The target is a toxin of the RelE/ParE family, from a type II toxin-antitoxin system of the Methanosarcinaceae.

Target sequence: MKYQVSIHPHVRKLLTALDLETKNRLVEGLRKLEYDPFANDIKKLKGTRGRQDLYRLRIGDYRAIFAIEDDMIYVLEIITRGHGYKWL

The binder is an antibody Fv, made of the variable domains of a heavy chain (HC) and a light chain (LC).

Starting design: VH: EVQLVQSGAEVKKPGASVKVSCKASGYTFTDYGMHWVRQAPGQGLEWIGGIEPEYNYAYYRRKFQGRVTMTADTSTSTVYMELSSLRSEDTAVYYCARTIPKFYHLEEALAYWGQGTLVTVSS VL: DVQVTQSPSSLSASVGDRVTITCRSSQSINPISSSNSVSWYLHKPGKAPQLLIYDASTRASGVPDRFSGSGSGTDFTLTISSLQPEDFATYYCLQIRMYSATFGQGTKVEIK

Computed backbone of the complex, before any changes:
Amino acid sequence: MKYQVSIHPHVRKLLTALDLETKNRLVEGLRKLEYDPFANDIKKLKGTRGRQDLYRLRIGDYRAIFAIEDDMIYVLEIITRGHGYKWL
Amino acid sequence: EVQLVQSGAEVKKPGASVKVSCKASGYTFTDYGMHWVRQAPGQGLEWIGGIEPEYNYAYYRRKFQGRVTMTADTSTSTVYMELSSLRSEDTAVYYCARTIPKFYHLEEALAYWGQGTLVTVSS
Amino acid sequence: DVQVTQSPSSLSASVGDRVTITCRSSQSINPISSSNSVSWYLHKPGKAPQLLIYDASTRASGVPDRFSGSGSGTDFTLTISSLQPEDFATYYCLQIRMYSATFGQGTKVEIK
């Protein structure tokens, strides 16, 4: 199944502010979600207590936070390794 | 104290446009989403659309796509909803409503509501 | 667009009665995940709606214990364990999806 990936305006702005090599790595990592949003480098986040389920994709030192709905994947945030997840 | 104060009642003719404002206070304006909901006489609540004020990122119910525009002015902490090509069926009380705290841009409920703005569309 | 249907459309009840209102959507909120983005509102004429329940089962601040919510998937329920005089109102469920939302048609709770 092929998913369509939607990138939140905040994330898009963050990507354009990064150096080209880092941006290209992140974009390529996010493209994997089109085909396999449940691959080994993807983890369901705990603590979403009745909320819409969130998932995390590792891309080097970055983590992409996304949701899945129908045939859509919504990339909602990108954070760095070591930052806490904002779900409480 | 969270407050949402809407502009006053409007009387419009069919084919005109209306722009309703919603001024927010008592919280950090850009941390929360704002939605618009209406109730026509004798009808239930109807969701129109929402906006993330920080990014002026608006999204609309399909029925209103092409007739509604939502914008936010962060300098005045005010959200606007403009509805064009008005019909008699657009007669309703229009509410703005602020979300609960966002969770990764997810908007899961409408916690605080404005007082409502009556828009009457009549010949 | 997702369709959301409340049942019943109206009911008559007495103070002290247990009241149950259901909310059914035409599609699961997320067939791959277990999302429960349903909230419940109380609405009286001339007043703004009031949030009662969010995330299917979490009471909003200041909402009395007699209000409870449950459900998942396509079927959600609001229960009022012992109806009080101030509870005669119209109740709405709201299903929230990414960048869209749909109200049920409402359930009017009237005094018998």

The site spans strand residues such as I65, E69, Y74, L76 and E77, a loop that includes R51, Q52, D53 and L54, and the edge of a helix at H8, P9 and H10. Binder residues always carry the prefix HC or LC, and residues without one belong to the target. Numbering runs sequentially along each chain and follows no antibody scheme. Nothing here is measured: structures and binding effects alike are computational predictions. Each round alters the current lead, the best design up to that point.

Round 1 makes LC S35D in CDR-L1, where the serine rests against Q52. With this mutation, the binder is predicted to hold the target less tightly, and the starting design remains the lead. The variant cannot be placed reliably on the target, so its contacts are unknown. One plausible cause is that the new carboxylate sits near D53, where like charges would repel.

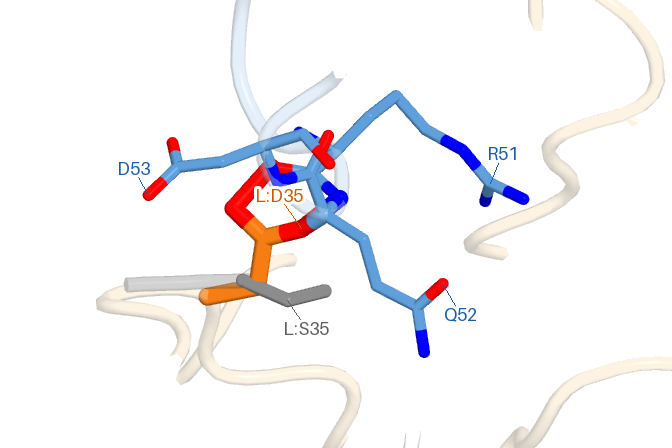
LC S35D beside R51, Q52 and D53, with the old side chain in gray, the new one in orange and target residues in blue. Dashes in these pictures mark polar contacts in a single prediction; the description keeps to bonds found in a majority of the models.

Round 2 combines HC Y104E/LC R97H. The tyrosine, in CDR-H3, lies against L54, I65, E77, Y85 and K86, while the arginine, in CDR-L3, forms salt bridges with E69 and D70. The computed outcome for engagement of the target is a large loss, and both mutations are dropped. No dependable structure emerges. Glutamate would put a charge beside hydrophobic side chains and the acidic E77, and a mostly neutral histidine would weaken the salt bridges, but the share of each is unknown.

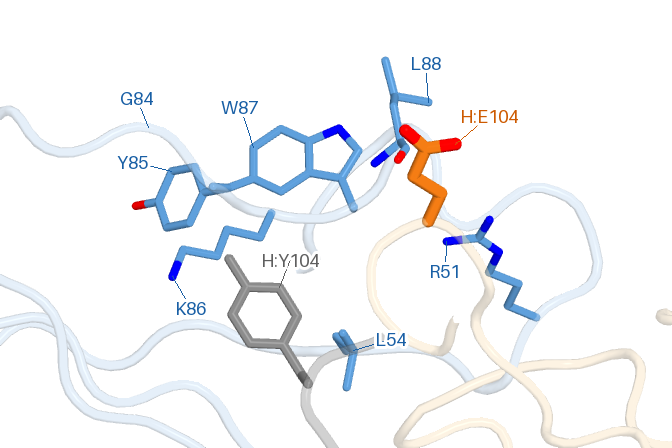
HC Y104E, laid onto the earlier design's pose, with L54, Y85, K86 and nearby target residues.

Round 3 changes neighbors in CDR-H3, HC Y104V/H105R. Next to the tyrosine on its L54 and I65 patch, the histidine touches H8 and L76 and hydrogen-bonds to the L76 backbone. The pair compromises predicted affinity and is set aside. The binding geometry is uncertain, though valine probably covers too little of the patch, and arginine may fit poorly where a compact ring sat.

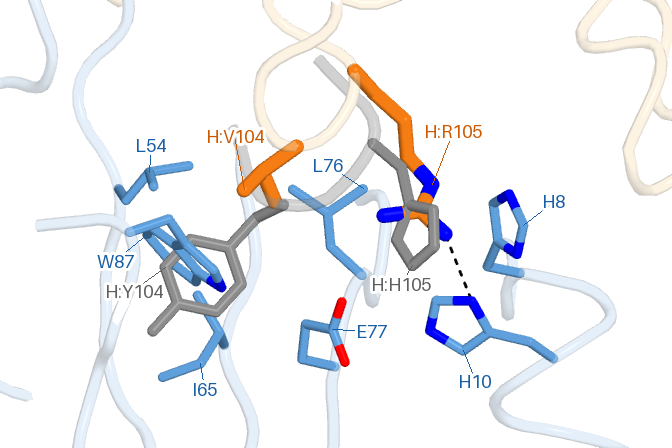
HC Y104V/H105R among target residues including H8, L54, I65, L76 and E77.

Round 4 moves to CDR-H2 with HC Y55L/Y57L. HC Y55 lies against H8 and H10 and hydrogen-bonds to the latter, while HC Y57 covers P9. Modelled affinity is greatly diminished versus the current lead, so the tyrosines stay. There is no trustworthy complex to inspect. Flat aromatic rings generally pair well with histidine and proline, and leucine, lacking both ring and hydroxyl, may be a poor substitute at either position or both.

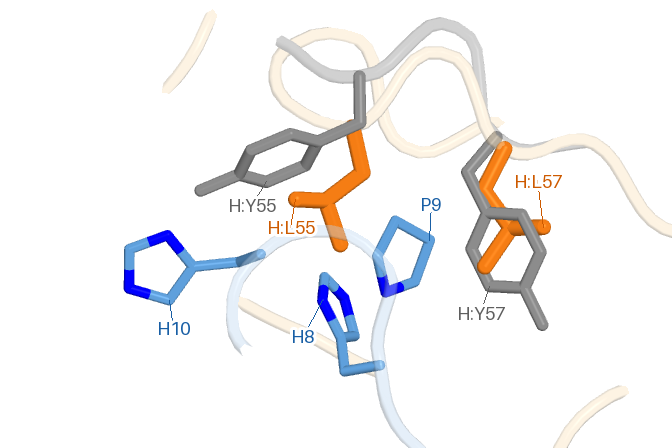
HC Y55L/Y57L, superimposed on the earlier design's pose, with H8, P9 and H10.

Round 5 tests HC Y57R/LC S33I, replacing the tyrosine on P9 and a CDR-L1 serine that only grazes D53 and I68. The predicted result for binding is a large loss relative to the current lead, which stands. Again the variant has no clear placement. Removal of the ring from P9 is shared with round 4 and is a reasonable suspect, although the bulkier isoleucine may also contribute.

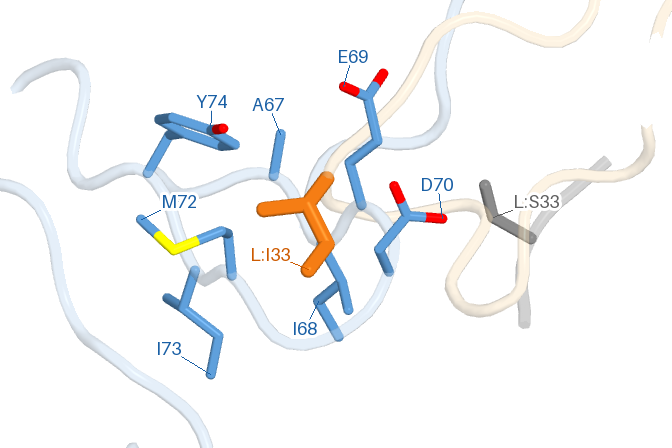
LC S33I, laid onto the earlier design's pose, near I68, E69, D70 and their neighbors.

Round 6 pairs HC L106N/LC S35E. Both original residues touch Q52, and the CDR-H3 leucine also reaches L54. With these mutations, the binder is expected to bind less tightly, and neither is kept. The new contacts cannot be assigned. An acid at LC position 35 once more accompanies a loss, consistent with repulsion from D53, while the effect of the asparagine remains unresolved.

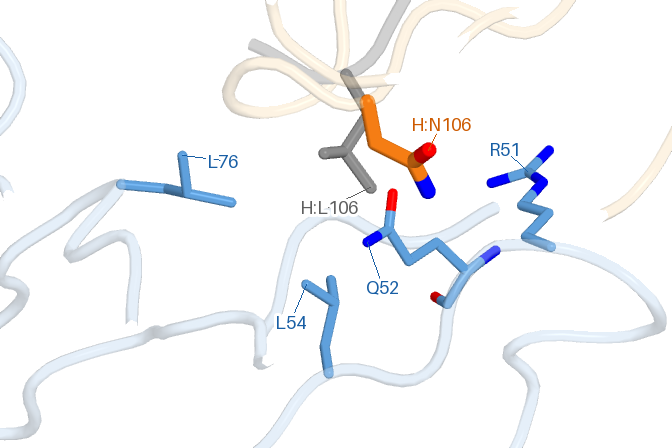
HC L106N, superimposed on the earlier design's pose, with R51, Q52, L54 and L76.

Round 7 introduces LC S33Y/M98W. The serine has only glancing contact with D53 and I68. The methionine, in CDR-L3, lies on E69 and Y74 and bonds to E69 through its backbone. The computed outcome is a large loss of binding, and the lead is unchanged. Without a reliable structure, crowding by one or both large rings is only a conjecture.

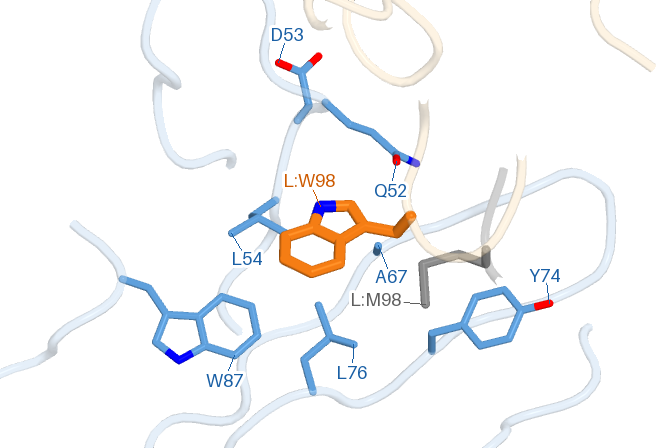
LC M98W with surrounding target residues, including A67, Y74 and L76.

Round 8 makes LC M98V alone, replacing the same methionine on E69 and Y74. The mutation boosts predicted affinity, and this variant becomes the current lead. Valine keeps both the packing and the backbone hydrogen bond. Elsewhere, LC S35 gains a hydrogen bond to D53, and the backbone of LC I96 gains one to Q52. A compact side chain may let the light chain settle more closely, which would also fit the result with tryptophan.

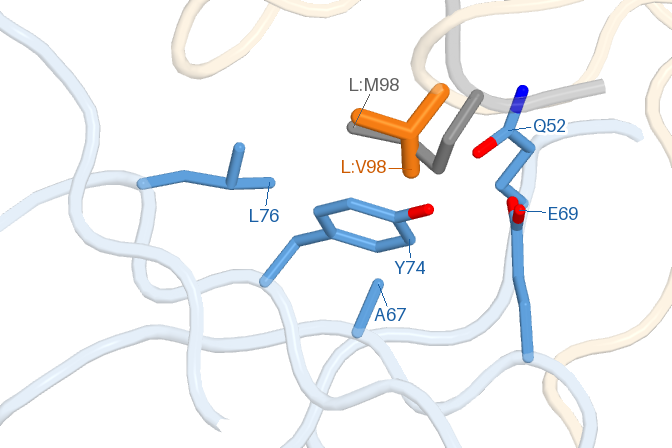
LC M98V with Q52, A67, E69, Y74 and L76.

Round 9 applies HC E108R/LC R97K. The CDR-H3 glutamate lies against R51, forms a salt bridge with it and bonds to the Q52 backbone, while the light-chain arginine pairs with E69 and D70. Modelled affinity improves over the current lead, and both mutations are carried forward. Yet those salt bridges disappear: LC K97 simply rests on E69, and HC R108 brings a like charge close to R51. Hydrogen bonds form elsewhere, from HC Y55 to H10, from the HC E107 backbone to Q52, and from LC S35 to the R51 backbone. The mutated residues' own contacts do not explain the gain, which may come from adjustment of the surrounding loops.

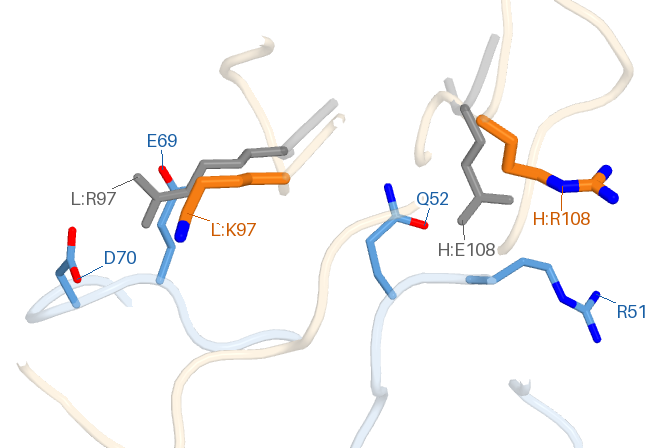
HC E108R/LC R97K with R51, Q52, E69 and D70.

Round 10 tests HC H105F/E107V. In the current lead the histidine touches H8 and H10 and hydrogen-bonds to E77, and the glutamate meets Q52 through its backbone. The predicted result is a large loss of binding, so the pair is discarded. The pose shifts: phenylalanine lies on L76 and W87 with a backbone bond to Q52, and valine has no stable partner. HC F103 leaves T48 and R51, and HC Y55 leaves P9. Losing the histidine's polar link to E77 may allow CDR-H3 to slide toward a more hydrophobic surface.

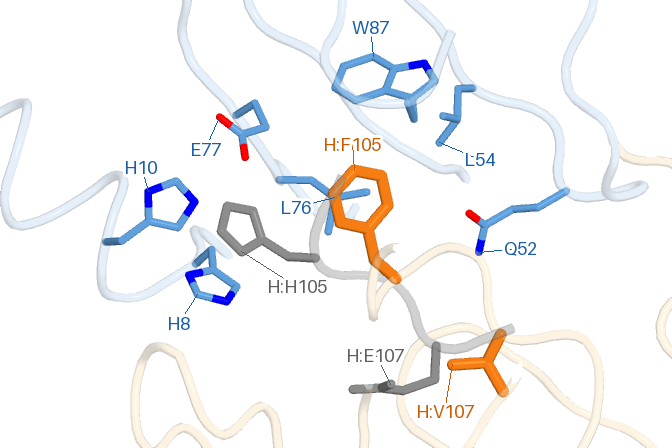
HC H105F/E107V with target residues including H8, Q52, L76, E77 and W87.

Round 11 makes LC S33T/S34D. LC S33 now bonds to the D70 backbone, while LC S34 rests on D53 and bonds to the backbones of D53 and I68. With these mutations, the binder is predicted to bind about as tightly, and the lead keeps its serines. Threonine settles against F38 and I68, whereas aspartate makes no lasting contact. LC S35 trades its backbone bond to D53 for packing. The added packing may offset the lost hydrogen bonds.

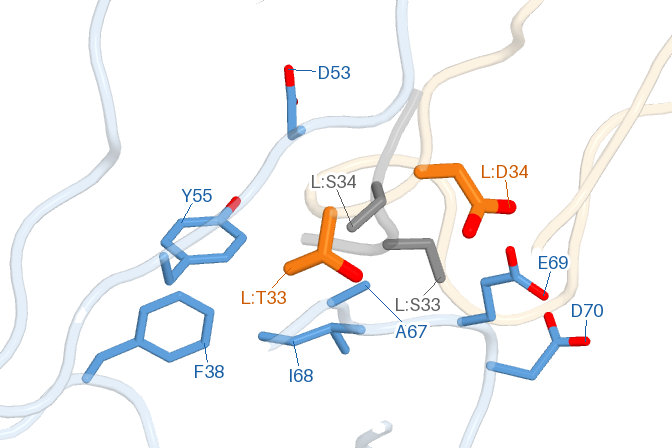
LC S33T/S34D near F38, D53, I68, D70 and their neighbors.

Round 12 combines HC L106T/E107V. The leucine contacts Q52, L54 and L76, and the glutamate has its backbone bond to Q52. The computed outcome for binding is an improvement, and the double mutant becomes the current lead. Threonine gives up L54 and L76 but both touches and hydrogen-bonds to Q52. Valine preserves the backbone bond, and HC H105 loses its contact with H10. A short hydroxyl side chain plausibly suits the Q52 amide, though the two mutations cannot be credited separately. Since valine is accepted here, suspicion for round 10 falls mainly on the phenylalanine.

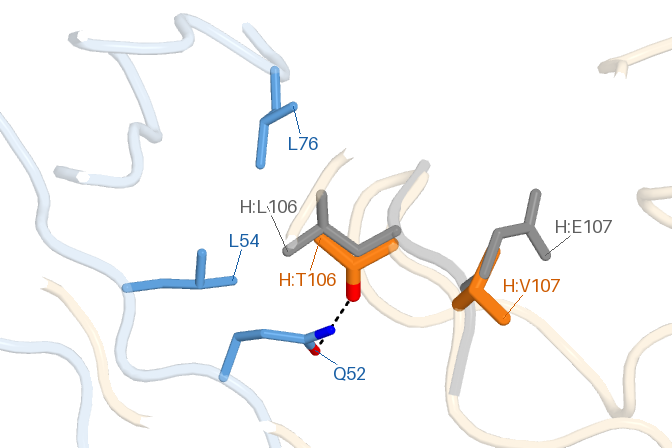
HC L106T/E107V with Q52, L54 and L76.

Round 13 introduces HC Y57L/LC K97G, replacing the tyrosine on H8 and P9 and the lysine on E69. The pair severely compromises predicted affinity and is not retained. Leucine reaches P9 but not H8, and glycine leaves E69, its backbone bonding to Q52 instead. Despite some new contacts elsewhere, HC F103 comes away from T48, R51 and L54. This suggests that one or both of the original side chains help to seat the whole Fv.

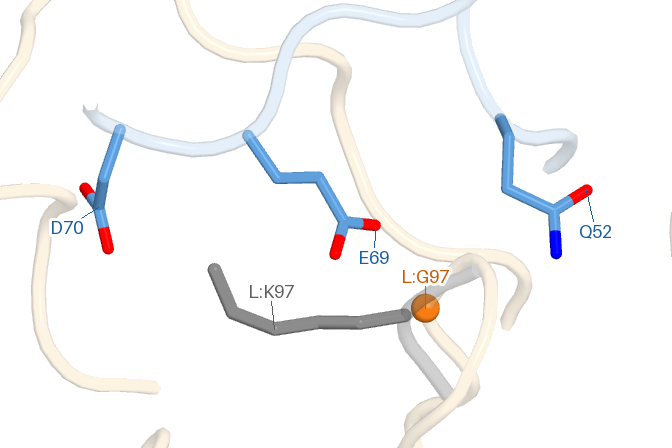
LC K97G with Q52, E69 and D70.

Round 14 makes LC Y99I in CDR-L3, where the tyrosine lies against the target's Y74. Modelled affinity is diminished versus the current lead, and the tyrosine stays. Isoleucine still touches Y74 and adds packing and a backbone bond at E69, and CDR-H3 picks up contacts with L76 and W87. However, the hydrogen bonds from HC Y55 to H10 and from LC S28 to D70 vanish, as does the contact of HC Y104 with L45. The aromatic pairing may hold an orientation that benefits distant parts of the interface.

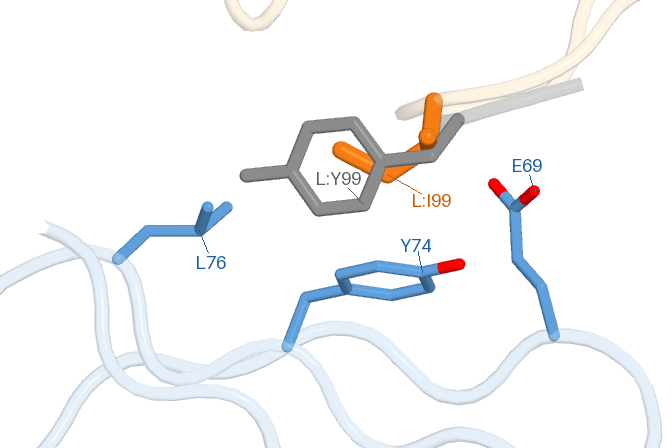
LC Y99I with E69, Y74 and L76, the old binder laid onto the new pose.

Round 15 tests HC H105F/LC I32Y. The histidine touches H8 and bonds to E77, and the CDR-L1 isoleucine rests on F38. The predicted result is a large loss of binding relative to the current lead, and neither mutation is adopted. The new tyrosine keeps F38 and adds a backbone bond to the target's Y55. Phenylalanine lies against L76, E77 and W87 without the hydrogen bond, while HC F103 loses T48, R51 and L54. The resemblance to round 10 points to HC H105F as the likely cause, although it is never tested alone.

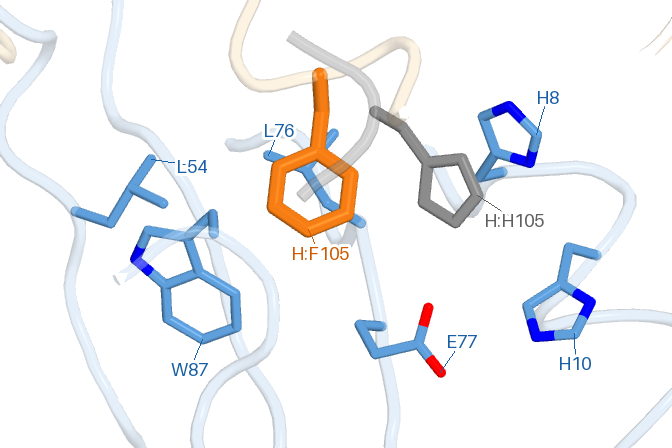
HC H105F with H8, H10, L54, L76, E77 and W87.

The best design overall is the lead from round 12, carrying HC L106T/E107V/E108R and LC R97K/M98V. It is predicted to bind far better than the start, and its modelled interface is of moderate confidence.

Final design: VH: EVQLVQSGAEVKKPGASVKVSCKASGYTFTDYGMHWVRQAPGQGLEWIGGIEPEYNYAYYRRKFQGRVTMTADTSTSTVYMELSSLRSEDTAVYYCARTIPKFYHTVRALAYWGQGTLVTVSS VL: DVQVTQSPSSLSASVGDRVTITCRSSQSINPISSSNSVSWYLHKPGKAPQLLIYDASTRASGVPDRFSGSGSGTDFTLTISSLQPEDFATYYCLQIKVYSATFGQGTKVEIK

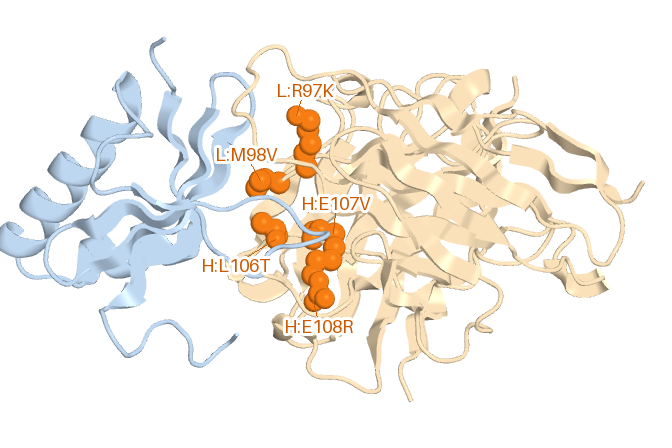
The whole final complex, with the target in pale blue, the binder in pale orange and side chains that differ from the start as orange spheres.

Against this target, the predictions favor a heavy chain that presents aromatic rings: HC Y55 and HC Y57 at the H8 to H10 edge, HC F103 across T48, R51 and L54, and HC Y104 on L45, L54 and I65. They favor histidine at HC position 105, where it can touch H8 and bond to E77. Beside Q52, the preferred combination is a small hydrogen-bonding threonine at HC position 106 followed by valine. The starting salt bridges from HC position 108 and LC position 97 are dispensable, at least when arginine and lysine replace them together.

On the light chain, the predictions favor small, neutral, polar residues in CDR-L1 near D53 and D70, with some latitude at LC positions 33 and 34. At E69 and Y74 they favor lysine, a compact valine and an aromatic tyrosine at LC positions 97 to 99. Single mutations argue against aspartate at LC position 35 and isoleucine at LC position 99. Paired mutations argue, less directly, against removing the heavy-chain tyrosines, replacing HC H105 with phenylalanine or arginine, putting histidine or glycine at LC position 97, and adding large rings at LC positions 33 and 98.